Reading a nanobody interface on a nucleotidyltransferase domain

An aspartate set in a β-strand, among valines, leucines and a threonine, is the most distinctive residue of this site. The target is a nucleotidyltransferase domain from Coriobacteriia, and the binder is a nanobody (VHH).

Target sequence: MNHLRLIDILDSNLELFSQFDHVYLFGSALSASGLSAGSDIDLLLLYSKYSDQLVSGCEQISQKLGNETGRVVDLTVLGIDEERHVGFLDRISPHYRKIK

Starting nanobody: QVQLVESGGGLVQAGDSLRLSCAASGRLSALSYMGWFRQALGKEREFVAVIRWSDGITYYTDSVKGRFTISRDNAKNTVYLQMNSLKPEDTAVYYCARGHTWGRTGYSREDLYDYWGQGTQVTVSS

Predicted complex (target, then binder):
Amino acid sequence: MNHLRLIDILDSNLELFSQFDHVYLFGSALSASGLSAGSDIDLLLLYSKYSDQLVSGCEQISQKLGNETGRVVDLTVLGIDEERHVGFLDRISPHYRKIK
Amino acid sequence: QVQLVESGGGLVQAGDSLRLSCAASGRLSALSYMGWFRQALGKEREFVAVIRWSDGITYYTDSVKGRFTISRDNAKNTVYLQMNSLKPEDTAVYYCARGHTWGRTGYSREDLYDYWGQGTQVTVSS
């Protein structure tokens, strides 16, 4: 799967991310080898306010995108303040793409 | 923020058991992975075991499978590592860590863990 097709799938499913403020694609899907069979889809999901409903949201995201892509979907989920503190986006820069 | 405090390390003989505890201060969300890594003298830190807080799914590195058991107590915000049939090669500083990786492939990557304990020494003599 090329990453343009993956972006189209993600854009067609933006409602899945309704409980998250920001969504980023990163990892092997954006690398030169990211189109190989069996590559995982890595998403960073940021929220402003924690709730237990985020867990069911993650389950729905993983299931729906897993079904549509045929790939394992790995979610990294951080509060916005937690991400700012740990510097996750700085660590993966510039190899990410904002989806939401 | 989350602070993690390990306890239960010590000096034991081969074949003995130990139970490590990691108490989390601060909120552990259902989105957390809680796990154990270890670092032997002169070696890189390596993944040992992890538990997903939401549903209790566990993963283990191959060298401890069948000997170590990770478990949790949600009411106490505590994760445990029961280590049975200890071997000298299990000697290491054991670190508790918290990550937010939801899935089956990222849990062993230490770069996806954002909070770490100070470590507790486990020494297994022959």

All structures here are computed, and every outcome reflects a model's rating of the predicted interface, with nothing measured. Residues are numbered sequentially along each chain, without an antibody numbering scheme. Each variant is made from, and compared with, the best design so far, called the parent. Residues belong to the nanobody unless marked as the target's.

1. Problem: What does Thr105Val do in CDR3? Solution: It ranks worse. The parent's threonine hydrogen-bonds to target Asp40 and Asp74, whereas the variant cannot be placed with confidence. Valine has nearly the same shape but no hydroxyl, which suggests that this acidic patch needs a hydrogen-bond donor.

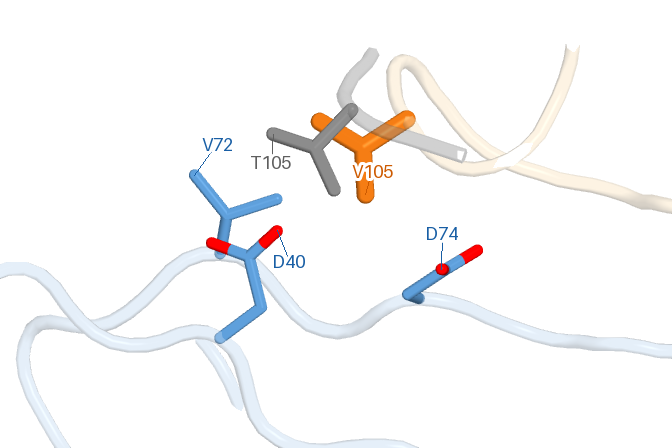
Thr105Val, with the old side chain in gray, the new one in orange, and target Asp40, Val72 and Asp74 in blue. Here and below, any dashes link polar atoms that lie close in one sampled model; only those that persist from model to model count as bonds in the text.

2. Problem: How does the CDR3 variant Arg104Leu/Leu112Met/Tyr115Arg fare? Solution: It is a poorer predicted binder. In the parent, Leu112 rests on target Phe88, Arg104 grazes target Asp74, and Tyr115 brushes target Glu82 and His85. The variant has no reliable modelled complex, and none of the three changes can be singled out.

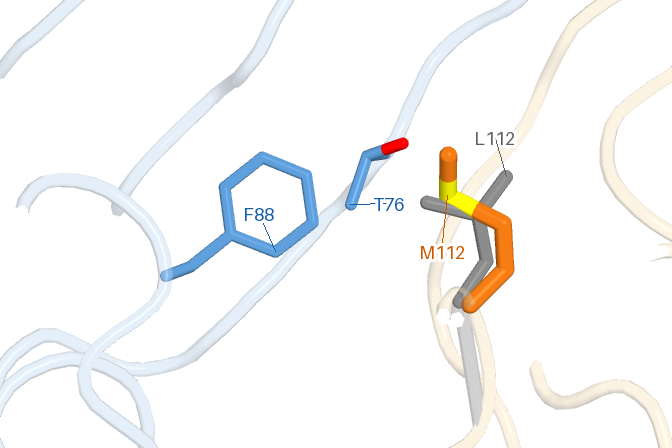
Leu112Met, overlaid on the parent's pose, with target Thr76 and Phe88.

3. Problem: What follows from Leu31Asn in CDR1? Solution: The predicted effect is negative. Leucine nestles among target Tyr50, Leu54, Val55 and Val77, and with asparagine the model finds no convincing arrangement. A polar amide probably suits this hydrophobic patch poorly, since burial costs it hydrogen bonds to water.

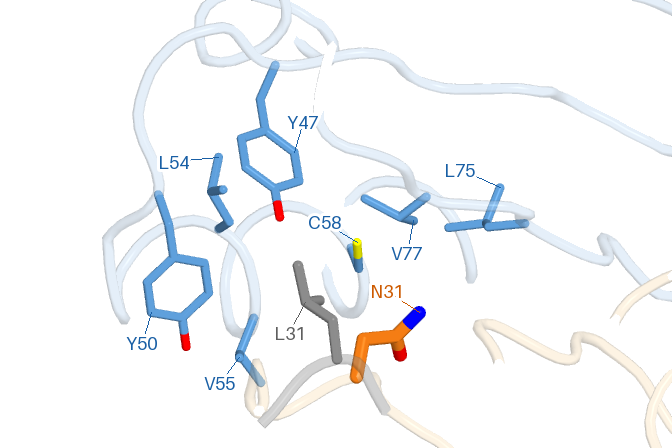
Leu31Asn, overlaid on the parent's pose, with target residues including Tyr50, Leu54, Val55 and Val77.

4. Problem: How does Gly103Ile in CDR3 compare with the parent? Solution: By the model, it is less likely to bind. Glycine makes only glancing contact with target Val73 and Asp74, and the variant's position is uncertain. A branched side chain may crowd the target strand or prevent a turn that glycine allows.

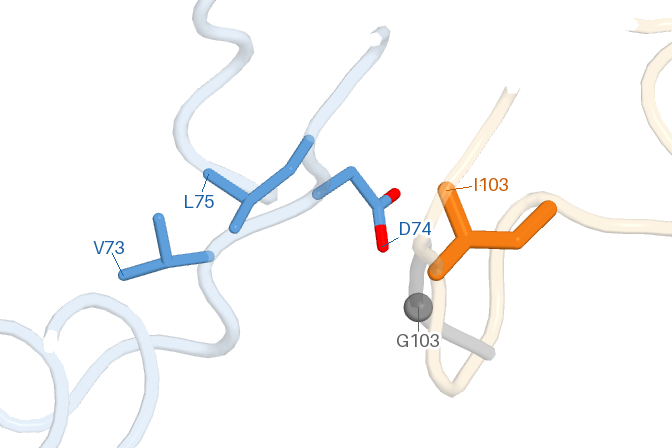
Gly103Ile beside target Val73, Asp74 and Leu75.

5. Problem: What comes of Leu31Phe/Arg104Lys? Solution: The pair ranks better and becomes the parent. Phe31 keeps leucine's partners and also reaches target Tyr47 and Cys58, while Lys104 holds no lasting contact. Elsewhere, Thr105 meets target Val72 and Tyr115 hydrogen-bonds to target Glu82, though Gln1 leaves target His85 and Trp102 leaves target Val55. Fuller coverage of the hydrophobic patch is a plausible cause, but neither change is tested alone.

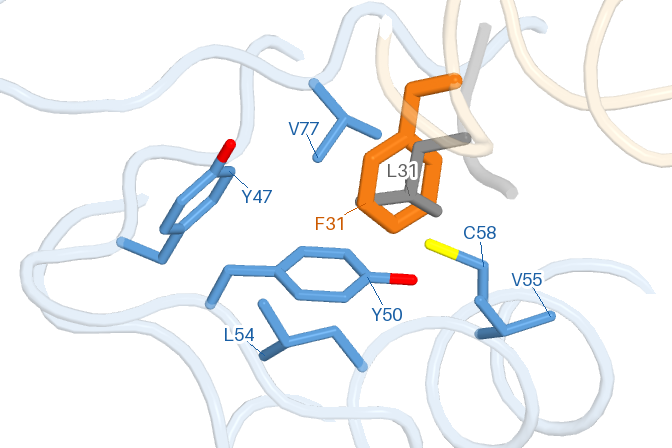
Leu31Phe among target Tyr47, Tyr50, Leu54, Val55, Cys58 and Val77.

6. Problem: Where does Trp102Phe/Thr105Lys rank? Solution: It ranks worse. The parent's Trp102 lies against target Cys58, Glu59 and Leu75, pairing backbones with the last, and Thr105 touches target Val72 and hydrogen-bonds to target Asp74. The variant yields no trustworthy pose. The smaller ring may fill less space, or lysine may be too long despite its suitable charge.

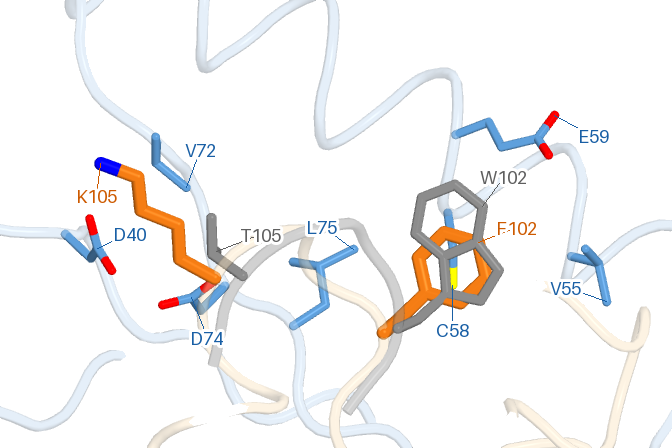
Trp102Phe/Thr105Lys with target residues including Cys58, Glu59, Asp74 and Leu75.

7. Problem: What is the effect of Asp114Leu in CDR3? Solution: The predicted effect is positive, and the change is kept. Aspartate touches target Val86 and forms a salt bridge with target Arg91. Leucine gives up the bridge but fits against target Leu78, Val86 and Phe88, while Tyr113 gains a backbone hydrogen bond to target Arg91. Covering this nonpolar cluster appears to be worth more than the charge pair.

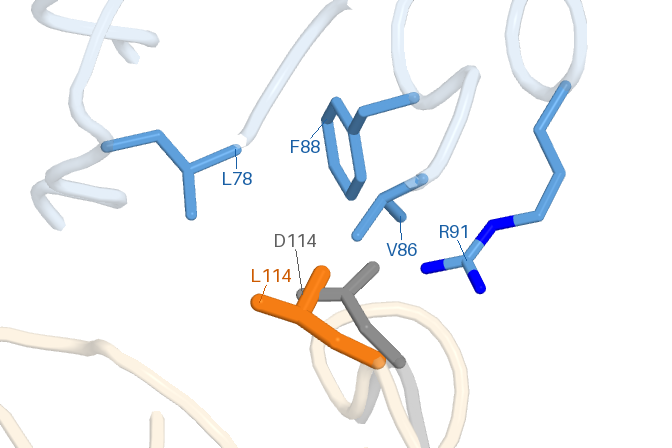
Asp114Leu with target Leu78, Val86, Phe88 and Arg91.

8. Problem: What happens with Tyr33Arg in CDR1? Solution: The ranking is about the same, so the parent stays. Neither side chain keeps a steady hold on the target, which may be why so different a residue is tolerated.

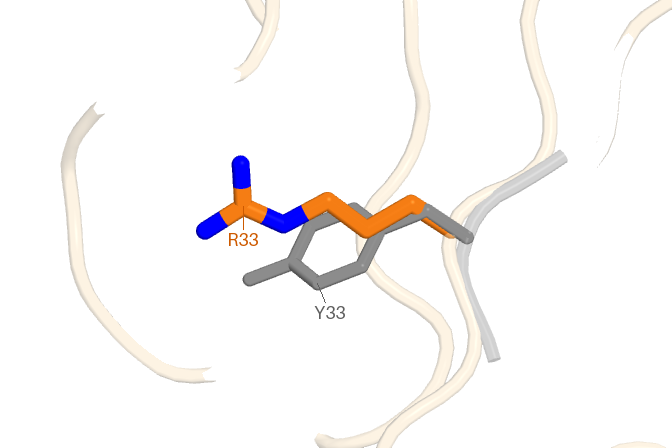
Tyr33Arg, with no target residue near enough to draw.

9. Problem: How does Thr105Gly/Asp111Leu perform in CDR3? Solution: It ranks roughly level with the parent and is set aside. Gly105 loses threonine's contact with target Val72 but still hydrogen-bonds to target Asp74, now through its backbone. Leu111 retains aspartate's backbone bond to target Arg91 and adds packing against that residue and target Ile92. The changes may each be neutral, or they may cancel.

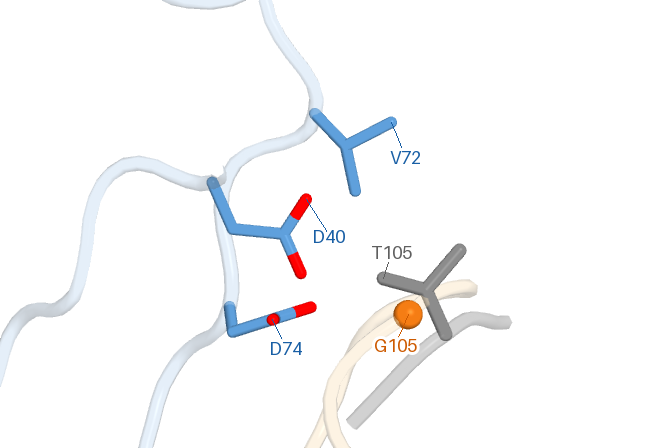
Thr105Gly with target Asp40, Val72 and Asp74.

10. Problem: What does Ser29Tyr/Thr105Gly/Asp111Leu give? Solution: It gives a better predicted binder, and all three changes carry forward. Gly105 and Leu111 behave as in variant 9, so the difference points to Tyr29, at least in their company. Like serine, it contacts target Tyr50, but its ring offers a broader surface. Arg27 now also meets target Tyr50, Ala30 meets target Val55, and Trp102 hydrogen-bonds to target Glu59, while Phe31 withdraws from target Leu54, Val55 and Cys58. CDR1 seems to settle differently around the tyrosine.

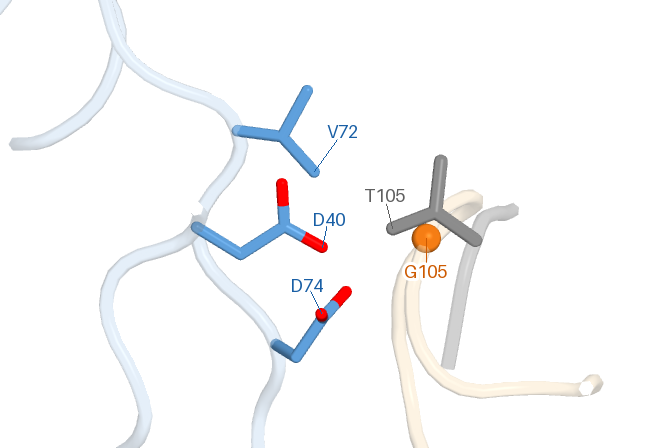
The Thr105Gly change of this variant, near target Asp40, Val72 and Asp74.

11. Problem: How does the model judge Tyr29Ser/Gly105Phe/Leu114Val? Solution: It finds the variant far less likely to bind. Ser29 still touches target Tyr50, but the surrounding contact shifts of variant 10 reverse. Phe105 leans on target Val72 and lacks glycine's bond to target Asp74. Val114 keeps leucine's partners with a shorter side chain. The CDR1 reversal and the missing hydrogen bond are likely contributors, though their shares are unknown.

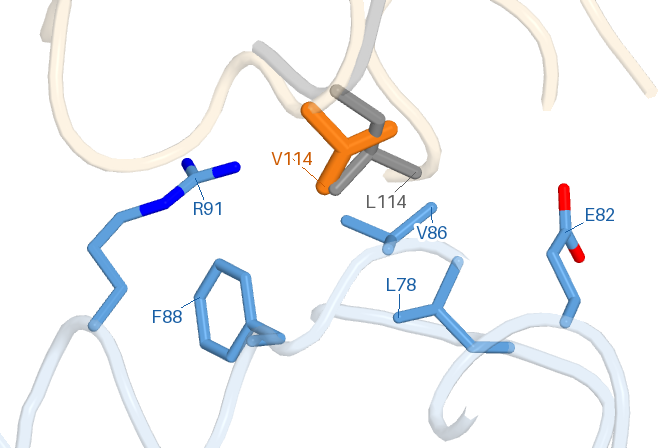
Leu114Val with target Leu78, Glu82, Val86, Phe88 and Arg91.

12. Problem: What results from Phe31His? Solution: The predicted effect is strongly negative. Phenylalanine presses against target Tyr50 and Val77, whereas histidine only skims the valine. Ala30 also loses target Val55, and Trp102 loses its hydrogen bond to target Glu59. Together with Leu31Asn, this suggests that hydrophobicity matters more here than having a ring.

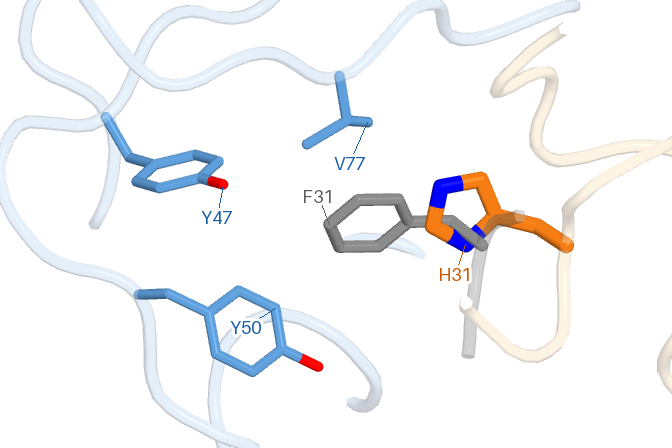
Phe31His with target Tyr47, Tyr50 and Val77.

13. Problem: How does Trp102Tyr compare? Solution: The predicted effect is about neutral, and tryptophan stays. Tyrosine preserves the packing against target Cys58, Glu59 and Leu75, the hydrogen bond to that glutamate and the backbone pairing with that leucine. It trades target Val55 for target Ser62. Either aromatic side chain seems adequate, perhaps because both carry a hydrogen-bond donor.

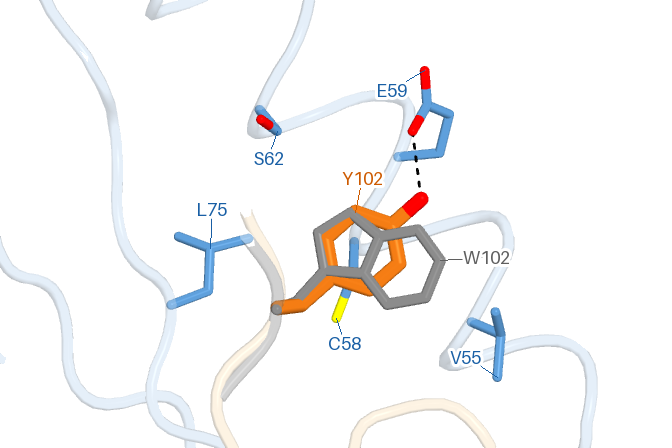
Trp102Tyr with target Val55, Cys58, Glu59, Ser62 and Leu75.

14. Problem: What is the outcome of Tyr33Arg/Gly106Asn? Solution: It ranks better and becomes the parent. Position 33 still has no stable target partner. Asn106 gives up glycine's backbone bond to target Asp74 and only brushes that residue and target Asp40. Thr101 gains a hydrogen bond to target Thr76, while Arg109 loses a salt bridge with target Asp74. These mixed shifts do not clearly explain the gain.

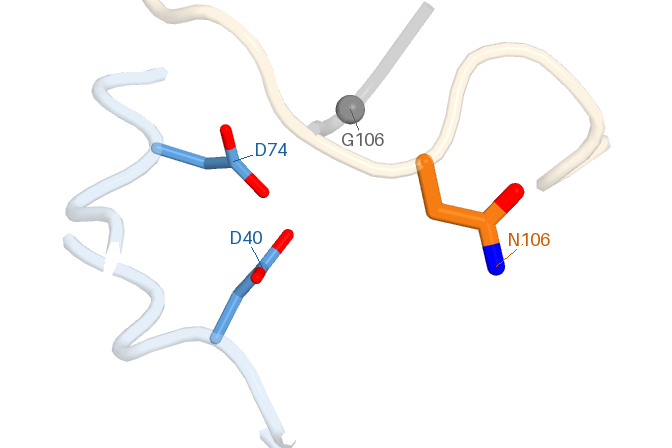
Gly106Asn near target Asp40 and Asp74.

15. Problem: What does the reversion Asn106Gly do? Solution: By the model, it makes binding more likely, and it is kept. Both residues merely graze target Asp40 and Asp74, so the contacts offer no explanation. The new parent differs from variant 10 only by Tyr33Arg. That change, neutral in variant 8, thus appears to help in this background, perhaps indirectly.

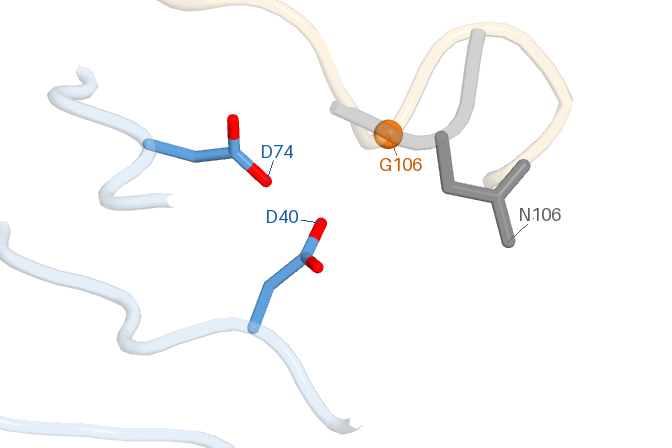
Asn106Gly near target Asp40 and Asp74.

16. Problem: How does Tyr113Glu fare in CDR3? Solution: It is a much poorer predicted binder. The backbone bond to target Arg91 survives, but Thr101 loses its contact with target Asp74 and its hydrogen bond to target Thr76, and Arg109 loses a salt bridge with target Asp42. Tyrosine may support the shape of CDR3, or the added negative charge may disturb a loop that faces several aspartates.

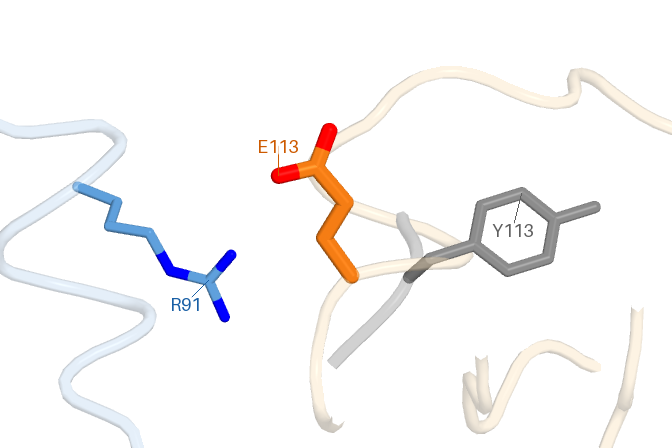
Tyr113Glu beside target Arg91.

17. Problem: Where does Gly105His/Leu114Tyr stand? Solution: It ranks far worse. His105, like phenylalanine earlier, rests on target Val72 without bonding to target Asp74, while Tyr114 keeps leucine's partners. Thr101 loses its hold on target Asp74 and Thr76, and Tyr113 its bond to target Arg91. New links from Phe31, His100 and Arg109 to target Tyr47, Val77 and Asp74, respectively, evidently do not compensate. Either larger side chain could be displacing the loop.

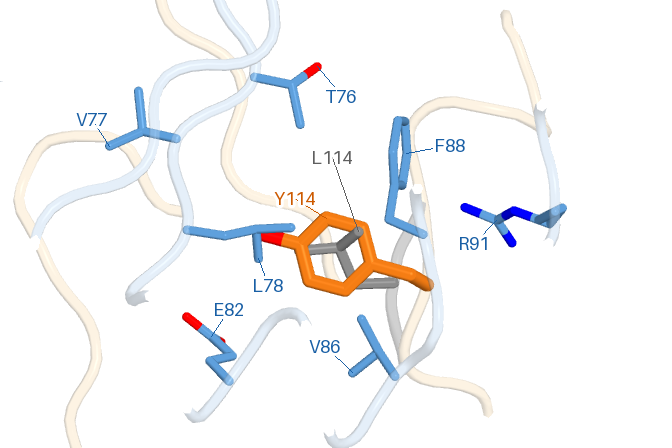
Leu114Tyr with target residues including Leu78, Val86, Phe88 and Arg91.

18. Problem: What comes of Tyr29Asn/Thr101Ser? Solution: The predicted effect is negative, and the parent stays. Asn29 still contacts target Tyr50, but Arg27 and Ala30 lose their packing and Phe31 returns to target Leu54, Val55 and Cys58, much as with serine at 29. Ser101 lacks threonine's contact with target Asp74 and its hydrogen bond to target Thr76, only skimming the strand. Either change could account for the decline.

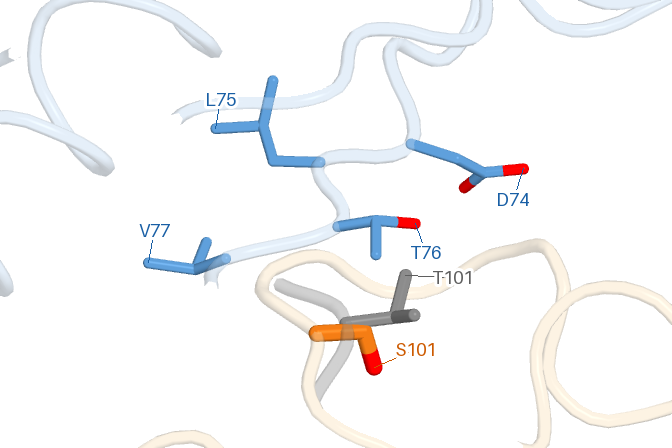
Thr101Ser along target Asp74, Leu75, Thr76 and Val77.

The best design overall is variant 15, a far better predicted binder than the starting nanobody, with a confidently modelled interface. It carries Ser29Tyr/Leu31Phe/Tyr33Arg/Arg104Lys/Thr105Gly/Asp111Leu/Asp114Leu.

Final sequence: QVQLVESGGGLVQAGDSLRLSCAASGRLYAFSRMGWFRQALGKEREFVAVIRWSDGITYYTDSVKGRFTISRDNAKNTVYLQMNSLKPEDTAVYYCARGHTWGKGGYSRELLYLYWGQGTQVTVSS

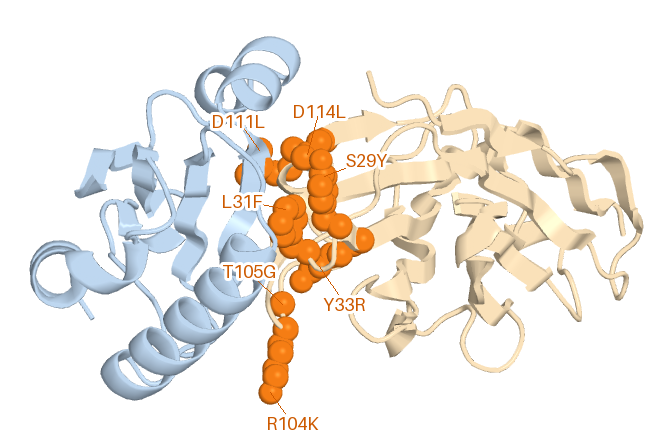
The whole final complex, with the target in pale blue, the nanobody in pale orange and side chains that differ from the start as orange spheres.

The predictions favor a CDR3 that runs along the target's strand, with His100 and Trp102 pairing backbones with target Val77 and Leu75, and Thr101 hydrogen-bonding to target Thr76. Position 102 accepts tryptophan or tyrosine. Position 105 does best with a small residue that can donate a hydrogen bond to target Asp74, either glycine or threonine.

They also favor covering the nonpolar surfaces nearby: tyrosine at 29 and a hydrophobic residue such as phenylalanine at 31 around target Tyr50 and Val77, and leucine at 114 against target Leu78, Val86 and Phe88. Leucine is accepted at 111, tyrosine is preferred to glutamate at 113, and glycine to asparagine at 106. Arginine at 33 helps in the final background without a steady contact.

The model disfavors polar residues at 31, isoleucine in place of Gly103, and valine at 105. Large residues at 105 also look best avoided, although each is tested only alongside other changes.